# Antibody Fv changes against an FHA domain-containing protein

The target is an FHA domain-containing protein from Inquilinus sp., possibly a single domain of it: MGDRVQSIVIGRDERCDLIISSYFASRRHAVVEKRRDRFILTDESSNGTFVVPRQSAEIYLKRESLPLIGRGTISLGAAPGGDDAHTIDYAIGPPD

The starting Fv, with heavy chain (HC) and light chain (LC) each numbered sequentially: VH: EVQLVESGGGLVQPGGSLRLSCAASGYDFDESRIHWVRQAPGKGLEWVGMILLDDDFTRFNPNFKDRFTISADTSKNTAYLQMNSLRAEDTAVYYCATRTIGILSFPYWGQGTLVTVSS VL: DIQMTQSPSSLSASVGDRVTITCKSSQSLEVILIGRDNFAWYQQKPGKAPKLLIYWGYKLQSGVPSRFSGSGSGTDFTLTISSLQPEDFATYYCQQPMIKPLTFGQGTKVEIK

The two are predicted to dock like this:
């Protein structure tokens, strides 16, 4: 395995590794890739990806990448709110 | 309303083969998908696999490796579960189930069809 | 594979009792990614197909009585029946419908005391 990247494809399509039921999401929306000890989120969507790290400001990604650290939320194609079918909780590393 | 009807169950000897059918109606073809779930007598629910009716994409529970295949006939809106090399532990009620837009779980289930593998 | 563990395996209760069933899902230790539609509850009576009660961990399926409720977050979820009725004696299953292979809990049988 060496330094090969492991990845999780996220989206509405049944072919994704993590399936999100919301039509806000693209069929193939985003990818979380492991590079050594880091997890990199890359947006591949039409509507972008909203990341809200815990106790931090919202970050909007459109065809861009962001390291995920600690805890937070990822929202596909729309900002978090209401019934959040398009929202994913993430947790990287040991519990707080 | 979505309706699912399984058929093709019955008694079969160990080592035998059987094909189950799941006929769907009232279905939205743009996201049509059929899942197979089985339940051995007195036991819990076990996901077998799924197919997208319109492009033959399939996924299987690894526990059924190489013995079961899933196919579809889109013109008949029907999914098939082909079971080969059947064993006594494959005795179960086999259900088909589907989801709807916005929900990944299964609001729609067929009545089930019993497969008995016995000498 | 994500293992779903229900507790208890069975329980005895009387009509009118408050009943609580729990379910815990396994997850990878390196990263946890949990969508909102990560948990469902089903009711099954003998000789019948399962019936969806709760999706998204807390949303009532159409036609399900309000005495049923789902709660929890992350990997820990609870089904509550606030006042058990005669028709609620059944087996209950949790499910994670998000990551293949889809998995169900082993079931909780709710029996009359």
């Amino acid at each position: 395995m060496g330094d090969r990247v492991q990845s999780i494809v996220i989206g509405r399509d049944e072919r994704c590794d993590l399936i999100i039921s919301s039509y806000f999401a693209s069929r193939r929306h985003a990818v979380v890739e492991k590079r050594r000890d880091r997890f990199i989120l890359t947006d591949e969507s039409s509507n972008g990806t909203f990341v809200v790290p815990r106790q931090s400001a919202e970050i909007y990604l459109k065809r861009e990448s962001l390291p995920l650290i600690g805890r937070g939320t990822i929202s596909l194609g729309a900002a978090p709110g209401g019934d959040d079918a398009h929202t994913i909780d993430y947790a990287i590393g040991p519990p707080d | 309303e979505v309706q699912l009807v399984e058929s093709g169950g019955g008694l079969v000897q160990p080592g035998g083969s059987l094909r189950l059918s799941c006929a769907a109606s009232g279905y939205d073809f743009d996201e049509s998908r059929i899942h197979w779930v089985r339940q051995a007598p007195g036991k819990g629910l076990e996901w077998v696999g799924m197919i997208l009716l319109d492009d033959d994409f399939t996924r299987f529970n690894p526990n059924f490796k190489d013995r079961f295949t899933i196919s579809a006939d889109t013109s008949k809106n029907t999914a098939y579960l082909q079971m080969n090399s059947l064993r006594a532990e494959d005795t179960a009620v086999y259900y088909c189930a589907t989801r709807t837009i916005g929900i990944l779980s299964f609001p729609y289930w067929g009545q089930g069809t019993l497969v008995t593998v016995s000498s | 594979d994500i293992q779903m563990t229900q507790s208890p395996s069975s329980l005895s209760a009387s009509v009118g009792d408050r009943v609580t069933i729990t379910c815990k899902s396994s997850q990878s230790l390196e990263v946890i990614l949990i969508g909102r539609d990560n948990f469902a509850w089903y009711q099954q009576k003998p000789g019948k197909a399962p019936k969806l009660l709760i999706y998204w961990g807390y949303k009532l399926q159409s036609g399900v009585p309000s005495r049923f409720s789902g709660s929890g977050s992350g990997t820990d979820f609870t089904l509550t029946i606030s006042s058990l009725q005669p028709e609620d004696f059944a087996t209950y299953y949790c499910q994670q419908p998000m990551i293949k292979p889809l998995t169900f809990g082993q079931g909780t049988k709710v029996e009359i005391k």

All structures and binding effects here are computed, not measured, and may be mistaken.

## Round 1

Q: Is a variant with LC V to W at position 31, G to D at position 35 and K to R at position 59 predicted to bind better than the starting reference?

A: No, it is predicted far worse. LC V31 rests against target F39 and I92, LC G35 grazes target I20, T87 and I88, and LC K59 forms a salt bridge with target D83. The variant cannot be placed reliably. Crowding at positions 31 or 35 is plausible, but no single change can be blamed.

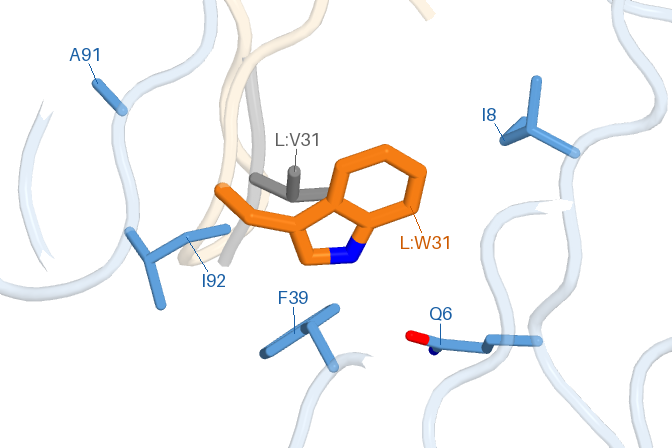
LC V to W at position 31 near target I8, F39 and I92, with the old side chain gray, the new one orange and target residues blue. Here and below, any dashes link polar atoms that lie close in one sampled model; the discussion ignores those that don't recur across predictions.

## Round 2

Q: Do HC D to Y at position 55 and LC L to E at position 33 improve complementarity?

A: No, predicted binding worsens greatly. HC D55 pairs with target R15, while LC L33 sits among hydrophobic target I8, L18, I88 and Y90. No dependable structure emerges. Removing a salt bridge and burying a charge could each be costly.

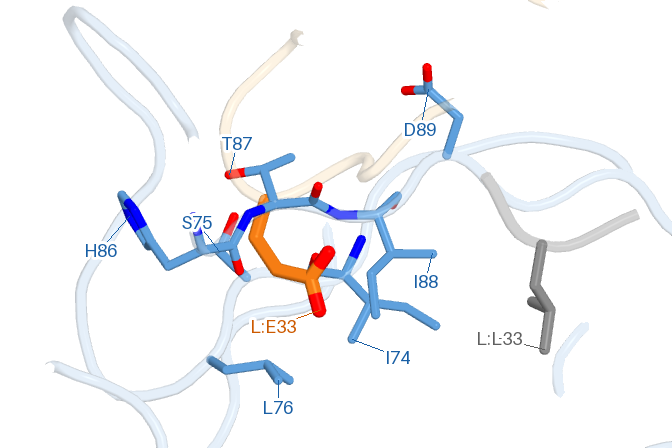
LC L to E at position 33, overlaid on the reference pose near target I74, L76 and I88.

## Round 3

Q: What is the effect of LC K to R at position 100?

A: Favourable: predicted binding improves, and this becomes the reference. In CDR-L3, both residues form a salt bridge with target E14 and hydrogen-bond to its backbone. Arginine's broader charged group may offer better geometry, but the contacts do not explain the gain.

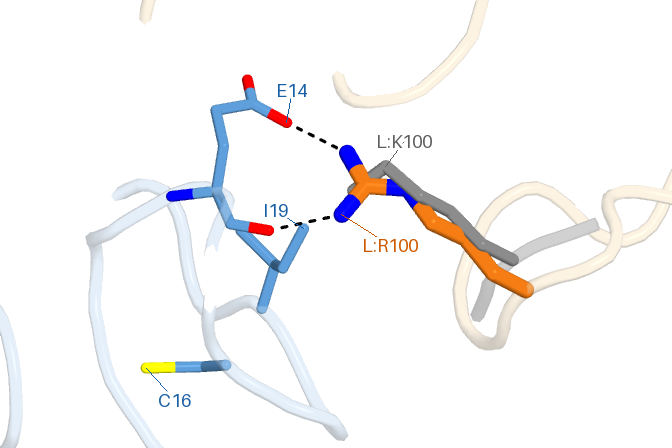
LC K to R at position 100 beside target E14, C16 and I19.

## Round 4

Q: Gain, loss or no change from HC G to D at position 102?

A: A large predicted loss. HC G102, in CDR-H3, hydrogen-bonds through its backbone to target S21, and the variant has no trustworthy pose. The loop may need glycine's flexibility, or lack room for a charged side chain.

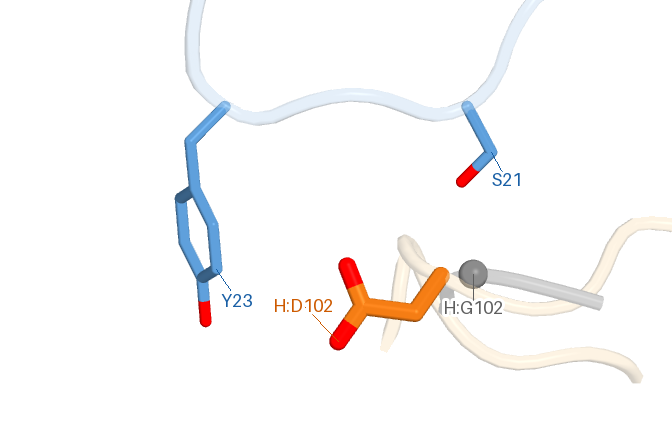
HC G to D at position 102 near target S21 and Y23.

## Round 5

Q: Is HC R to S at position 33, with LC L to G at position 29 and V to L at position 31, predicted to improve on the reference?

A: Yes, an improvement, and all three changes carry forward. HC S33 hydrogen-bonds to target E14 in place of arginine's packing and salt bridge. LC L29 only brushes target G93, P94 and P95, and glycine keeps just the first of these.

LC L31 retains target F39 and I92 and trades packing on target M1 for V32, perhaps filling this hydrophobic patch better. Among other shifts, LC R36 gains a salt bridge with target D84, and LC M98 stops packing against target L18. The credit cannot be divided among the changes.

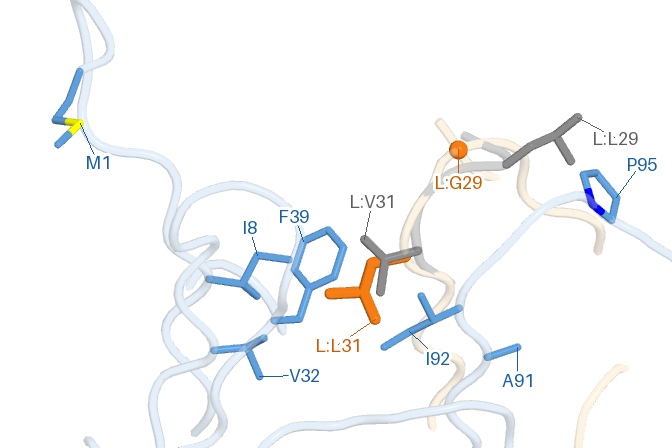
LC V to L at position 31 and L to G at position 29, with target V32, F39, I92 and P95.

## Round 6

Q: Is the variant with HC I to N at position 101 and LC D to M at position 37 predicted to be the better binder?

A: No, predicted comparable, so the reference stands. HC I101 lies against target R12, D13 and E14, whereas asparagine finds no lasting contact. LC M37 removes a negative charge near target D84 and packs against target D84 and A85. The effects may cancel, or both may be small.

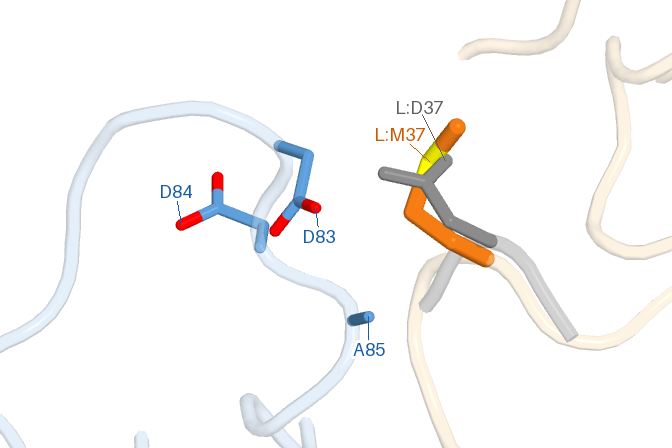
LC D to M at position 37 beside target D83, D84 and A85.

## Round 7

Q: Does HC I to R at position 101 improve complementarity?

A: No, predicted binding is about unchanged. Arginine gives up isoleucine's packing against target R12, D13 and E14, while HC R99 gains packing on target E14. The isoleucine contacts appear dispensable or easily compensated.

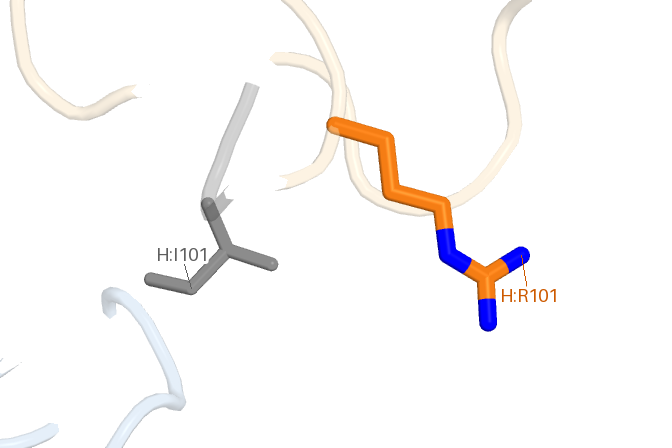
HC I to R at position 101, with the old binder overlaid on the new pose and no target residue close enough to draw.

## Round 8

Q: How does LC R to E at position 36 affect binding?

A: Unfavourably: predicted binding suffers. LC R36, in CDR-L1, forms salt bridges with target D84 and D89. Glutamate keeps the backbone bond to target T87 and adds another hydrogen bond there, but loses the bridges and puts a negative charge beside target D89. This acidic patch appears to favour a positive partner.

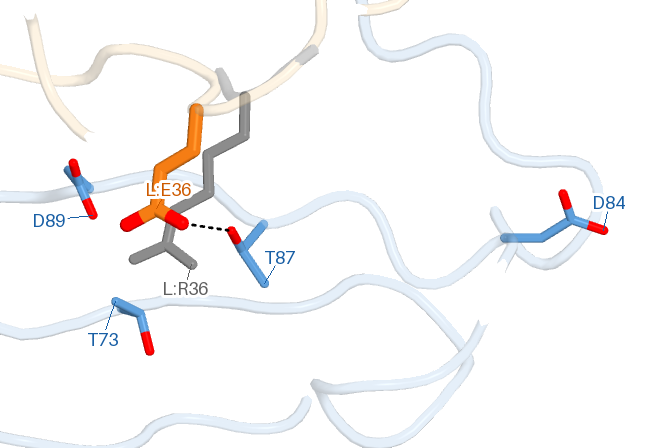
LC R to E at position 36 near target D84, T87 and D89.

## Round 9

Q: Gain, loss or no change from LC R to K at position 36 and I to L at position 99?

A: A predicted loss. LC K36 keeps the backbone bond to target T87 and touches target D89, but forms neither salt bridge. LC L99 packs against target L18 as isoleucine does. Although the changes are not separated, this suggests that position 36 needs arginine's reach and forked tip as well as its charge.

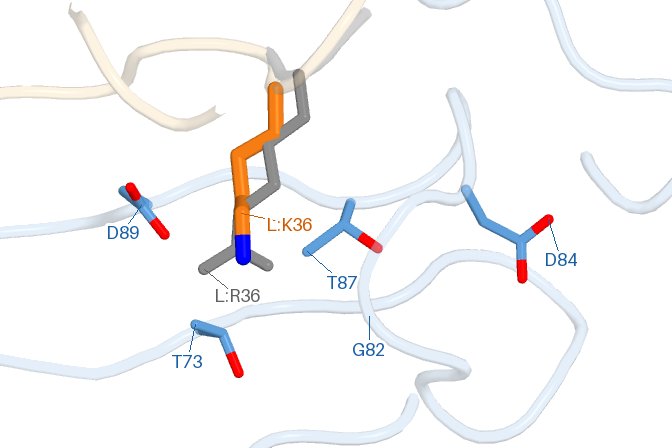
LC R to K at position 36 near target D84, T87 and D89.

## Round 10

Q: Is LC I to S at position 32 predicted to improve on the reference?

A: No, roughly equal. Serine loses the packing against target A91 but preserves the backbone hydrogen bond to it. The main chain probably matters more here than the side chain.

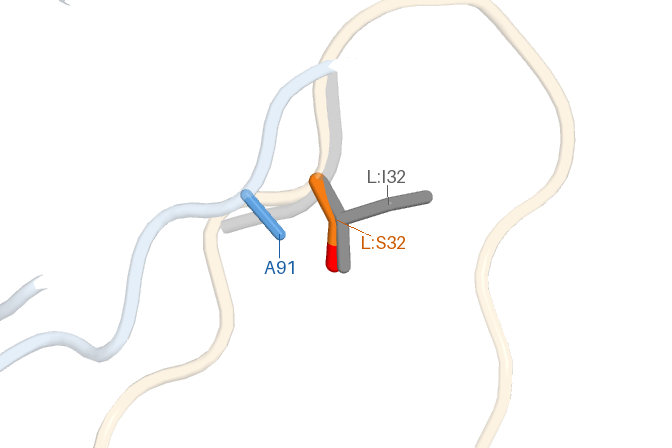
LC I to S at position 32 beside target A91.

## Round 11

Q: Do LC L to I at position 31 and D to Y at position 37 give a better predicted binder?

A: No, predicted comparable. LC I31 holds target F39 and I92 but loses V32. LC Y37 replaces the like-charge approach to target D84 with packing, while LC N38 loses its hydrogen bond to target A85. As in round 6, removing that charge brings no net benefit alongside another change.

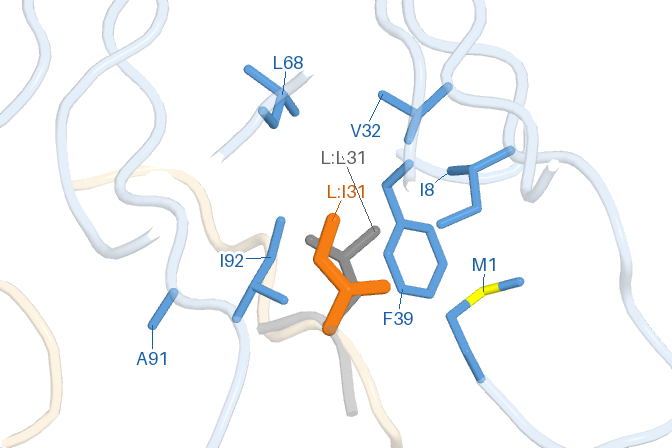
LC L to I at position 31 among target V32, F39 and I92.

## Round 12

Q: Do LC I to K at position 32 and I to T at position 34 improve complementarity?

A: No, modelled binding is essentially unchanged, and neither change is kept. Their backbone bonds, to target A91 and D89 respectively, persist, though packing on A91 goes. Pairing along a target strand through the main chain likely explains the tolerance for polar side chains.

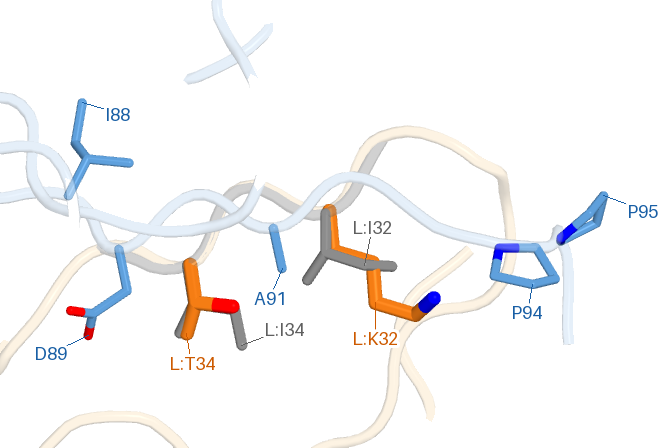
LC I to K at position 32 and I to T at position 34, alongside target I88, D89 and A91.

## Round 13

Q: What is the effect of HC I to R at position 101 with LC E to G at position 30?

A: Unfavourable: predicted binding suffers. HC R101 again has no stable contact. LC G30 keeps the backbone bond to target G93 but loses glutamate's salt bridge with target K34 and its packing on target F39. Since the HC change alone is neutral in round 7, losing glutamate is the likely cause.

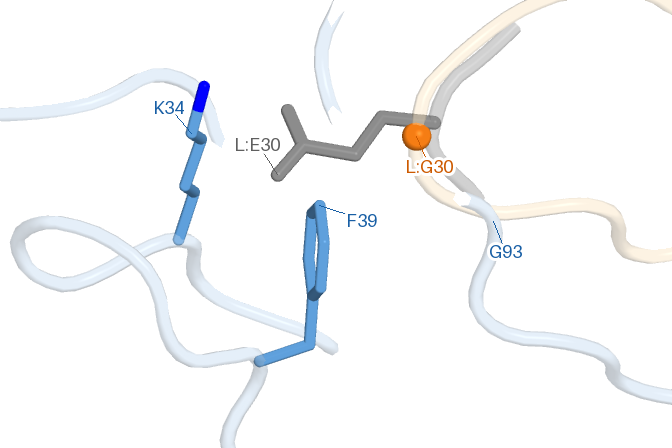
LC E to G at position 30 near target K34, F39 and G93.

## Round 14

Q: Gain, loss or no change from LC I to T at position 34 and M to Y at position 98?

A: A predicted gain, and both changes enter the reference. LC T34 keeps the backbone bond to target D89. In CDR-L3, LC Y98 retains methionine's backbone bond to target I19 and adds packing against target L18. An aromatic ring covering leucine is a plausible source of the gain, though tyrosine is never tested alone.

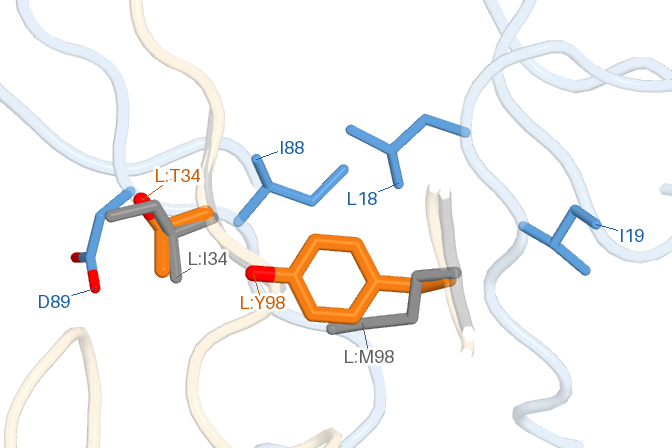
LC M to Y at position 98 and I to T at position 34, with target L18, I19, I88 and D89.

## Round 15

Q: Are LC E to D at position 30, L to W at position 33 and T to K at position 34 together a predicted improvement?

A: No, a large step backward. LC D30 still meets target K34 and F39 but loses the backbone bond to target G93. LC K34 keeps the backbone bond to target D89. LC W33 adds target I10, V32 and I74 to leucine's contacts, yet LC R36 loses its backbone bond to target T87. Tryptophan may wedge the loop away from the strand, but the other changes could contribute.

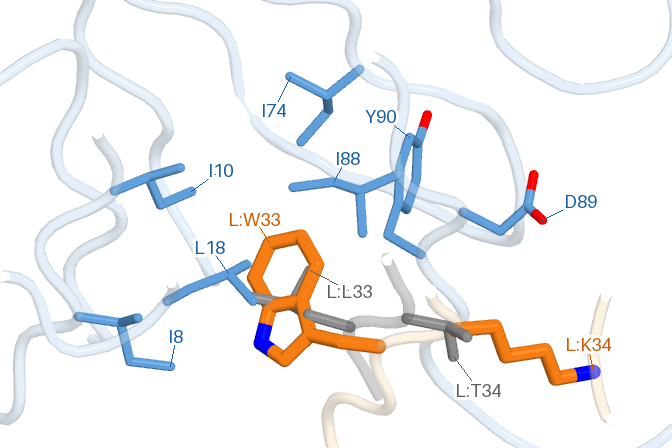
LC L to W at position 33 and T to K at position 34, among target I8, L18, I88, D89 and Y90.

## The resulting design and what the target favours

The best design combines rounds 3, 5 and 14 and is predicted to bind far better than the start: VH: EVQLVESGGGLVQPGGSLRLSCAASGYDFDESSIHWVRQAPGKGLEWVGMILLDDDFTRFNPNFKDRFTISADTSKNTAYLQMNSLRAEDTAVYYCATRTIGILSFPYWGQGTLVTVSS VL: DIQMTQSPSSLSASVGDRVTITCKSSQSGELILTGRDNFAWYQQKPGKAPKLLIYWGYKLQSGVPSRFSGSGSGTDFTLTISSLQPEDFATYYCQQPYIRPLTFGQGTKVEIK

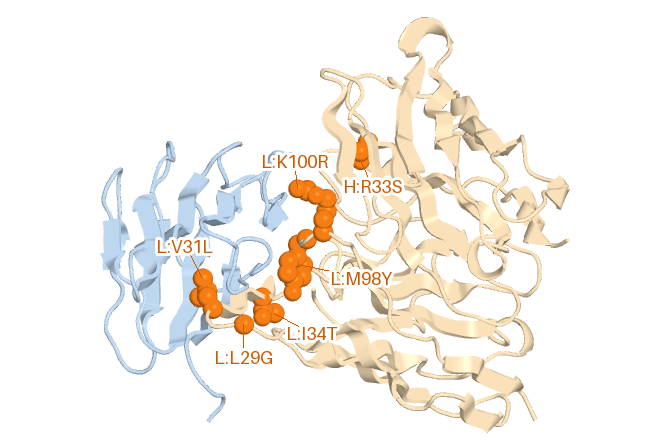
The final complex, with the target pale blue, the binder pale orange and side chains that differ from the start as orange spheres.

The predictions favour a CDR-L1 whose backbone pairs with target T87, D89, A91 and G93. Medium hydrophobic side chains suit LC 31, against target F39 and I92, and LC 33, among target I8, L18, I88 and Y90. On either side, glutamate at LC 30 meets target K34, and arginine at LC 36 meets target D84 and D89.

In CDR-L3, the favoured design has tyrosine at LC 98 against target L18, and arginine at LC 100 bonding to the backbone of target E14 and C16. HC S33 and R99 engage target E14, while HC D54 and D55 pair with target R15. LC 32, 34 and 37 and HC 101 appear more tolerant.

The predictions argue against aspartate in place of HC G102, replacing LC R36, or removing the side chain of LC E30. On the weaker evidence of combined changes, they also discourage tryptophan at LC 31 or 33 and a negative charge at LC 33.